User: What is the target, and where does the binder sit on it?

Reply: The target is holo-[acyl-carrier-protein] synthase from Bacillales. The binder, a nanobody, is modelled against a site made of a helix, strands and adjoining loops. All structures and binding effects discussed here are computed predictions, not measurements.

User: Here is the target sequence: MIEGTGIDVIEIERVEKAGKRLAERVLTDMERQEFERLEGRRRWEYLAGRYCVKEAYAKANGTGIGTNVSFQDITTVRSENGRPYLTVRREARRLHVSISHTHDLACAQVIIES

Here is the starting nanobody: EVQLQASGGGLVQAGGSLRLSCAASGSFLSAFESAWYRQSPGKERELVAKSRNGAISYADSVKGRFTISNDAAKNTVDLQMNSLKPEDTAVYYCNAQVIVLEKGELILKDVWGQGTQVTVSS

Folding the sequences together gives this model.
């Protein structure tokens, strides 16, 4: 049963202008290891995508970031075949995530299923 | 590479107890999920207990009798089995989904241990 859905969209340029301060606030220690290996445009696309995922989860869950869940509780990983998976501290429900970019925008969708 | 080793099986009388242990070796950043499965002859493998990001669940047939726990000092996931019944006779397998860093990417790997036999006599 679908218990919630959320979507978020952000301009990659805004993420780049916010820079490493945003990365420090948004990314988990594990995600930072991926971020630090990226350069140029791919670095900011990565951060924008991860930011969108976390905001989309909060919307799907019906809460804001910082009330019941923090940025540090949410980590995006990949399966061996490259599909994104979302892990959230103390979250046992099945989560589905999709991430996309254009030249200018990043977006993500999260579906929470029981 | 990450490897799991299950141990602690054996022969026990009905009503008895056993403690299974699943030891992880190799390099990984974090365990996302740890689980115990079992398989009786002629049946499909079934989930017994799961710990997923701190959320614990059990199969109905073992609730109140089995307890899954982590031992961080030993890097193990244990299954305490109390009030054992002949129906609990099976090969028990541990499973973990772990996060590793490969080629600069966070990868979720699904890892299985070899089985350990539990036999409960009446």
């Amino acid at each position: 049963m679908i218990e919630g859905t959320g979507i978020d969209v952000i301009e990659i340029e805004r993420v780049e202008k916010a820079g490493k301060r945003l990365a420090e606030r948004v990314l988990t220690d594990m995600e930072r290891q991926e971020f630090e290996r990226l350069e140029g445009r791919r670095r900011w696309e990565y951060l924008a995508g991860r930011y969108c995922v976390k905001e989309a989860y909060a919307k799907a869950n019906g809460t804001g970031i910082g009330t019941n869940v923090s940025f540090q509780d949410i980590t995006t990983v990949r399966s061996e075949n490259g599909r994104p998976y979302l892990t959230v501290r103390r979250e046992a429900r099945r989560l589905h995530v999709s991430i996309s970019h254009t030249h200018d925008l990043a977006c993500a969708q999260v579906i929470i299923e029981s | 590479e990450v490897q799991l080793q299950a141990s602690g099986g054996g022969l026990v009388q009905a009503g008895g107890s056993l403690r299974l242990s699943c030891a992880a070796s190799g390099s990984f950043l974090s365990a996302f999920e740890s689980a115990w499965y079992r398989q009786s002859p002629g049946k499909e493998r079934e989930l017994v207990a799961k710990s997923r990001n701190g959320a614990i669940s059990y199969a109905d047939s073992v609730k109140g009798r089995f307890t899954i726990s982590n031992d961080a000092a030993k890097n193990t996931v244990d299954l305490q089995m109390n009030s054992l019944k002949p129906e609990d006779t099976a090969v028990y397998y541990c499973n973990a989904q772990v996060i590793v860093l490969e080629k600069g990417e966070l990868i979720l790997k699904d890892v299985w241990g070899q089985g350990t036999q539990v036999t409960v006599s009446s």

Numbering runs sequentially along each chain, not by an antibody scheme. The first trial changes binder Leu106 to Lys. Does predicted binding get better or worse?

Reply: Leu106, in CDR3, rests against target Met30, Glu31, Glu34 and Val77, and its backbone hydrogen-bonds to Glu34 and the Arg78 backbone. Predicted binding gets far worse, so the starting design stays as the parent sequence, the best so far. No reliable pose emerges, but a charge probably suits this snug, partly nonpolar spot poorly.

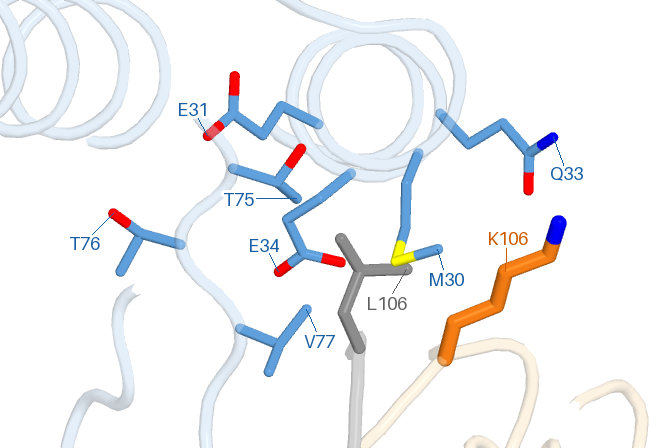
Leu106 to Lys, with the old side chain gray, the new one orange and target residues, including Met30, Glu34 and Val77, blue. Here and below, any dashes link polar atoms that lie close in one sampled model; a bond that most other predictions lack is treated as absent in the text.

User: Does Arg52 to Lys bring stronger predicted binding?

Reply: Arg52, in CDR2, only grazes target Ala92 and Arg93. Yes, stronger binding is predicted, and the mutation is kept. Lys52 settles against Ala92, while binder Asn53 gains contact with target Arg90 and a hydrogen bond to the Glu91 backbone. Binder Ala55 loses its packing with Ala92. The slimmer tip of lysine may fit this target loop more easily.

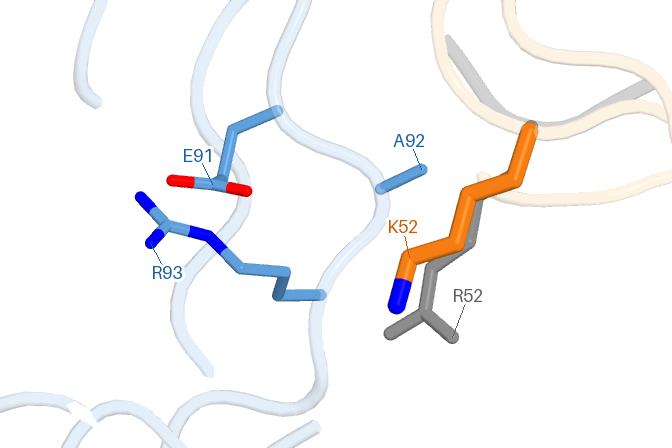
Arg52 to Lys, beside target Glu91, Ala92 and Arg93.

User: Does Lys103 to Arg undermine what the parent sequence does well?

Reply: Lys103, in CDR3, just brushes target Arg37. No, the variant keeps pace in the prediction, though it is not adopted. Arg103 finds no lasting contact, so the swap probably preserves a charge that lies away from the interface.

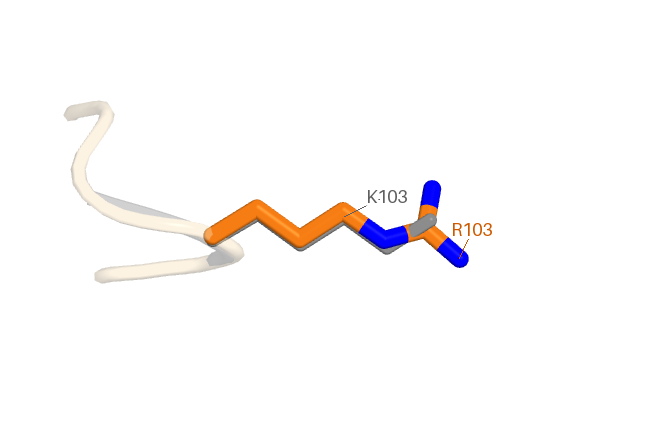
Lys103 to Arg, with no target residue near enough to draw.

User: Assess whether Ile107 to Val damages binding.

Reply: Ile107, in CDR3, lies against target Glu80. Predicted binding suffers, so isoleucine stays. Valine still touches Glu80, and binder Asn53 gains a backbone hydrogen bond with target Arg90, so the contacts do not explain the decline.

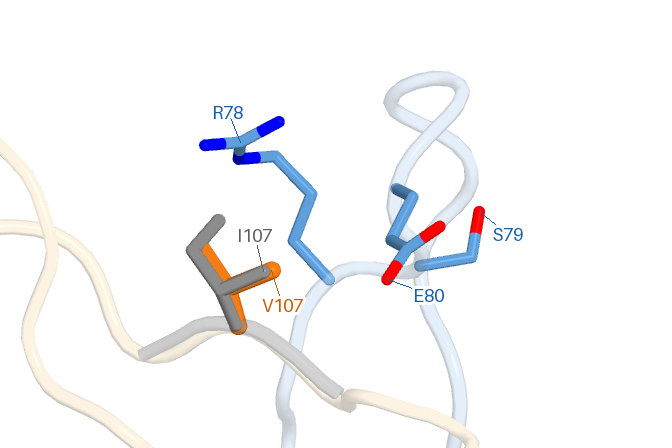
Ile107 to Val, beside target Arg78, Ser79 and Glu80.

User: Is binding better or worse with Leu106 to Tyr?

Reply: Leu106 bridges the target helix and the strand bearing Val77 and Arg78. Binding is predicted to be far worse, and leucine stays. Tyrosine touches target Met30 and Gln33, hydrogen-bonding to the latter, but loses leucine's other contacts, including both backbone bonds.

Elsewhere, binder Phe32 meets target Val77, binder Glu105 forms a salt bridge with Arg78, and binder Leu108 pairs backbones with Glu80. Binder Leu29, Asn53 and Leu101 lose their packing against Met30, Arg90 and Gln33, respectively. The ring seems too bulky, shifting the whole interface.

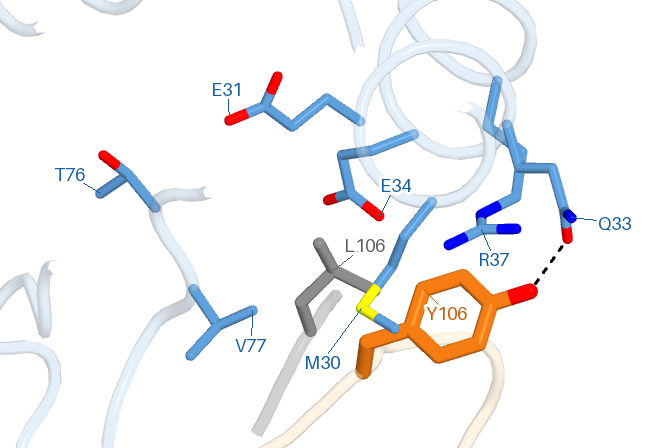
Leu106 to Tyr, with target residues including Met30, Gln33 and Glu34.

User: Does Leu106 to Thr give stronger binding than the parent sequence?

Reply: Leucine here nestles among target Met30, Glu31, Glu34 and Val77. No, predicted binding weakens sharply, and the mutation is dropped. The variant has no dependable pose. Taken with lysine and tyrosine, short, polar threonine suggests that this spot needs both leucine's size and its nonpolar character.

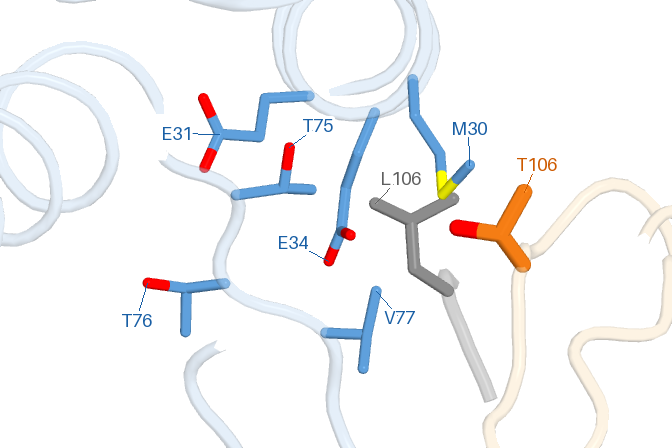
Leu106 to Thr, with target residues including Met30, Glu31 and Val77.

User: Does Phe32 to Thr undermine the parent sequence?

Reply: Phe32, in CDR1, leans on target Thr87. No, it improves predicted binding and is carried forward. Thr32 keeps that contact, while binder Asn53 trades packing against target Arg90 for a backbone hydrogen bond with it. A smaller side chain may let the neighbouring CDR2 sit more comfortably.

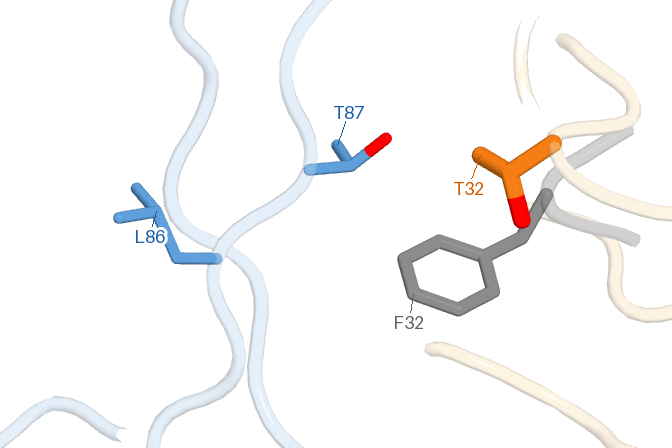
Phe32 to Thr, beside target Leu86 and Thr87.

User: Assess whether Lys52 to Ile harms binding.

Reply: Lys52 sits against target Ala92. Predicted binding is stable, and lysine remains. Isoleucine touches Ala92 too, suggesting that this contact needs no positive charge.

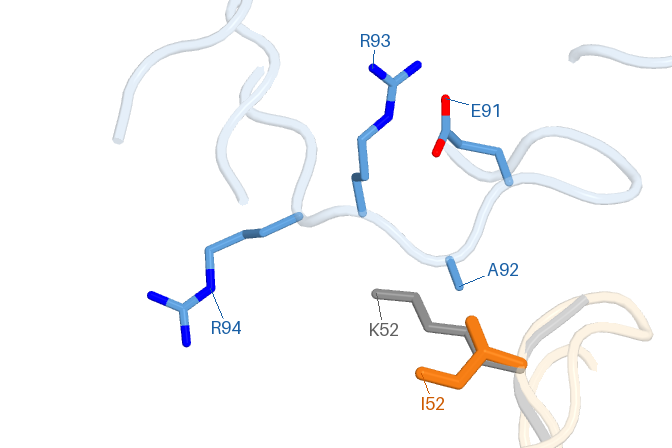
Lys52 to Ile, beside target Glu91 through Arg94.

User: Does binding get worse or better with Ala55 to Val?

Reply: Ala55, in CDR2, now hardly reaches target Ala92. Binding is expected to get better, and valine joins the parent sequence. It packs against both Arg90 and Ala92 of the target, its two extra methyl groups probably filling a gap beside that loop.

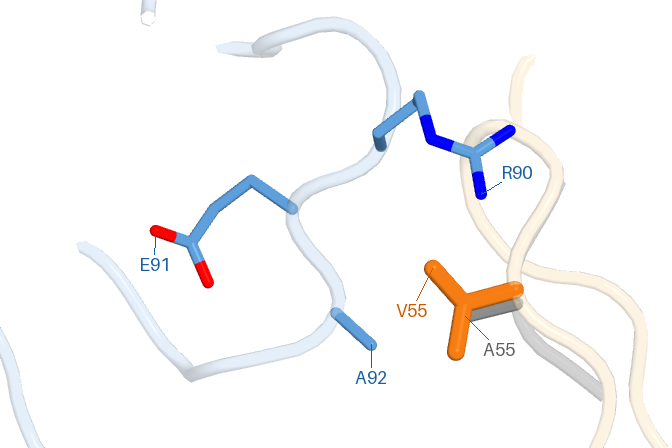
Ala55 to Val, beside target Arg90, Glu91 and Ala92.

User: Does Asn53 to His strengthen binding?

Reply: Asn53, in CDR2, hydrogen-bonds to the backbone of target Val88 and Glu91, pairs backbones with Arg90, and touches Val88 and Arg89. No, modelled binding weakens, so asparagine stays. Histidine keeps these contacts and adds target Thr87, but binder Thr32 loses its own contact with Thr87. The larger ring may crowd its neighbour.

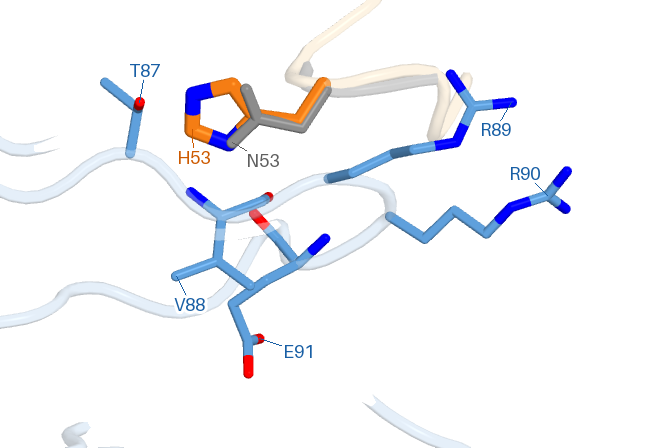
Asn53 to His, along target Thr87 through Glu91.

User: Does Glu102 to Arg undercut the parent sequence?

Reply: Glu102, in CDR3, has no consistent target partner. No, predicted binding keeps pace, and the parent sequence stands. Arg102 skims target Glu80, binder Lys109 forms a salt bridge with that glutamate, and binder Leu108 reaches target Val77. These additions apparently contribute little.

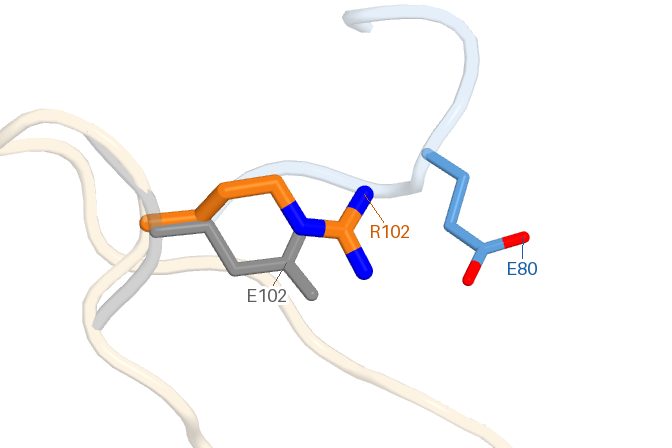
Glu102 to Arg, near target Glu80.

User: Assess whether Lys103 to Arg damages binding in the current parent sequence.

Reply: Lys103 now makes no persistent target contact. Computed binding holds steady, and lysine is retained. The Arg103 backbone hydrogen-bonds to target Arg37, and binder Lys109 forms a salt bridge with target Glu80. Such polar contacts may gain little because water competes for them.

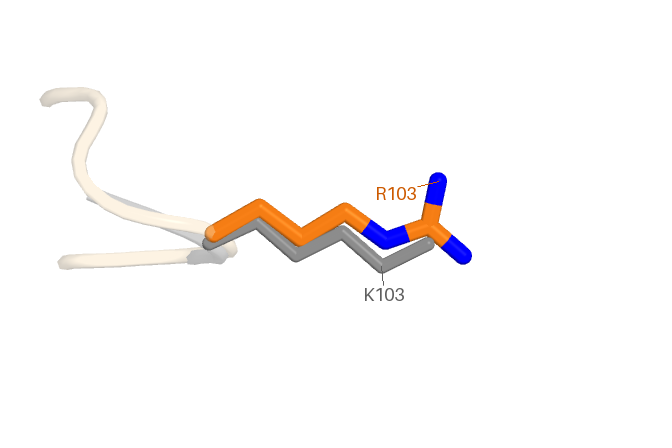
Lys103 to Arg, with no target residue within drawing distance.

User: And is binding better or worse with Lys52 to Ile in this background?

Reply: Lys52 now both touches target Ala92 and hydrogen-bonds to its backbone. Neither, by the prediction, so lysine stays. Isoleucine keeps the packing without the bond, while the backbone of binder Gly54 gains one to target Arg90, which may compensate.

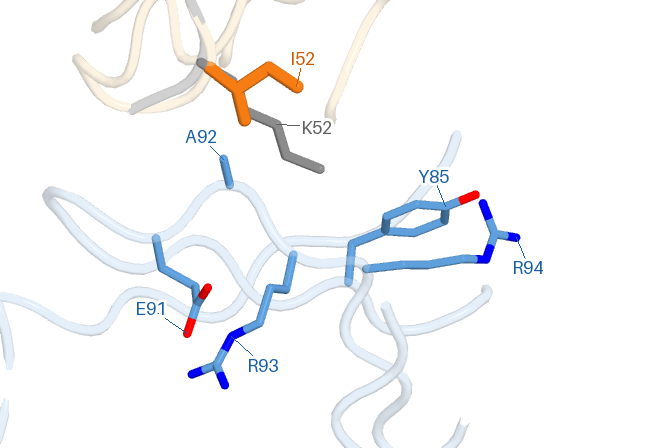
Lys52 to Ile, with target residues including Tyr85, Ala92 and Arg93.

User: Does Leu29 to Pro lead to stronger binding?

Reply: Leu29, in CDR1, rests on target Met30. No, predicted binding weakens, and the mutation is set aside. Proline makes no stable contact, and binder Ser30 also loses Met30. The short, rigid ring probably removes nonpolar contact and may reshape the loop.

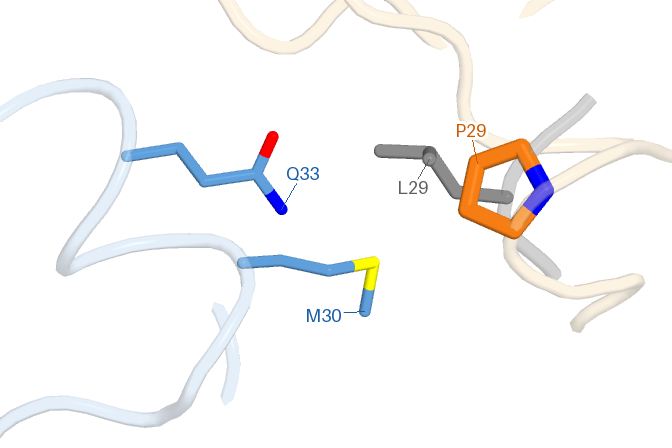
Leu29 to Pro, near target Met30 and Gln33.

User: Does Lys109 to Arg undermine the existing interface?

Reply: Lys109, in CDR3, lies alongside target Glu80. No, the prediction is about level, and the parent sequence is unchanged. Arginine forms a salt bridge with Glu80, and binder Leu108 picks up target Val77. The cost of shedding water may offset the charge pairing.

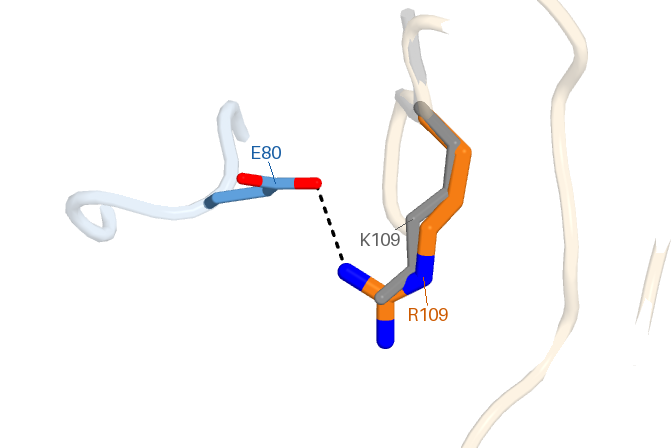
Lys109 to Arg, beside target Glu80.

User: Assess whether Glu105 to Gln hurts binding.

Reply: Glu105, in CDR3, makes only glancing contact with target Glu34 and Arg78. Binding is predicted to be stable, and glutamate stays. Glutamine brushes the same pair, so the negative charge seems dispensable.

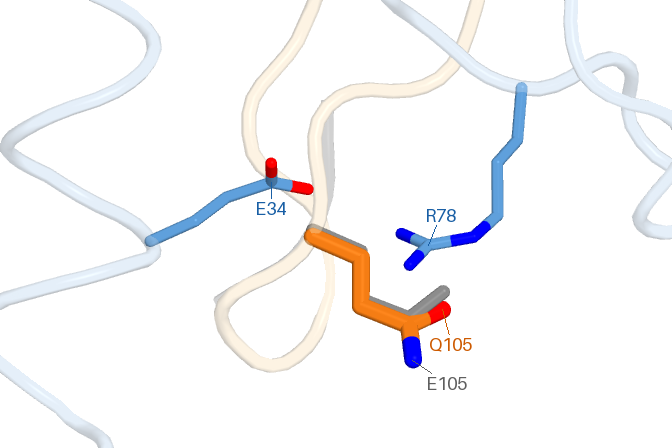
Glu105 to Gln, near target Glu34 and Arg78.

User: Does binding get better or worse with Glu105 to Arg?

Reply: Glu105 again lies at the fringe of target Glu34 and Arg78. Most likely neither, as predicted binding is similar, and the mutation is not kept. Arginine only grazes Glu34. With negative, neutral and positive residues faring alike, this side chain probably matters little.

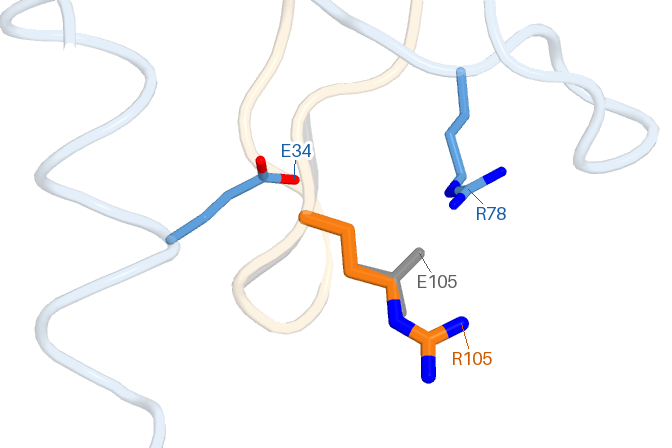
Glu105 to Arg, near target Glu34 and Arg78.

User: Which design is best overall?

Reply: The one combining Arg52 to Lys, Phe32 to Thr and Ala55 to Val. It is predicted to bind far better than the start, with a confidently modelled interface.

Its sequence is: EVQLQASGGGLVQAGGSLRLSCAASGSFLSATESAWYRQSPGKERELVAKSKNGVISYADSVKGRFTISNDAAKNTVDLQMNSLKPEDTAVYYCNAQVIVLEKGELILKDVWGQGTQVTVSS

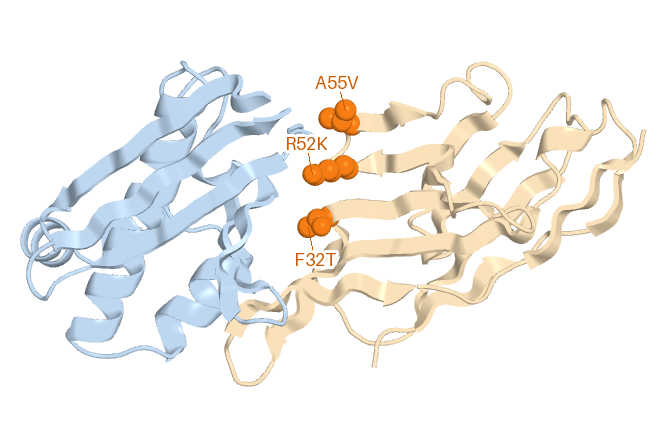
The final complex, with the target pale blue, the binder pale orange and the changed side chains, Thr32, Lys52 and Val55, as orange spheres.

User: What does this target want from a binder?

Reply: The predictions favor leucine at binder position 106, between the target helix and Val77, with the backbones of binder Leu106 and Leu108 paired to target Arg78. They prefer isoleucine to valine at binder position 107, and keep binder Leu29 against target Met30, which binder Ser30 and Ile99 also touch.

Along target Thr87 to Ala92, they favor a close fit from the binder: compact threonine at 32, lysine or isoleucine at 52, asparagine at 53 to bond with the target backbone, and nonpolar valine at 55.

They argue against charged, bulky aromatic or small polar replacements at binder position 106, proline at 29 and histidine at 53. The swaps tried at 102, 103, 105 and 109 bring no clear predicted benefit, even when they add a salt bridge.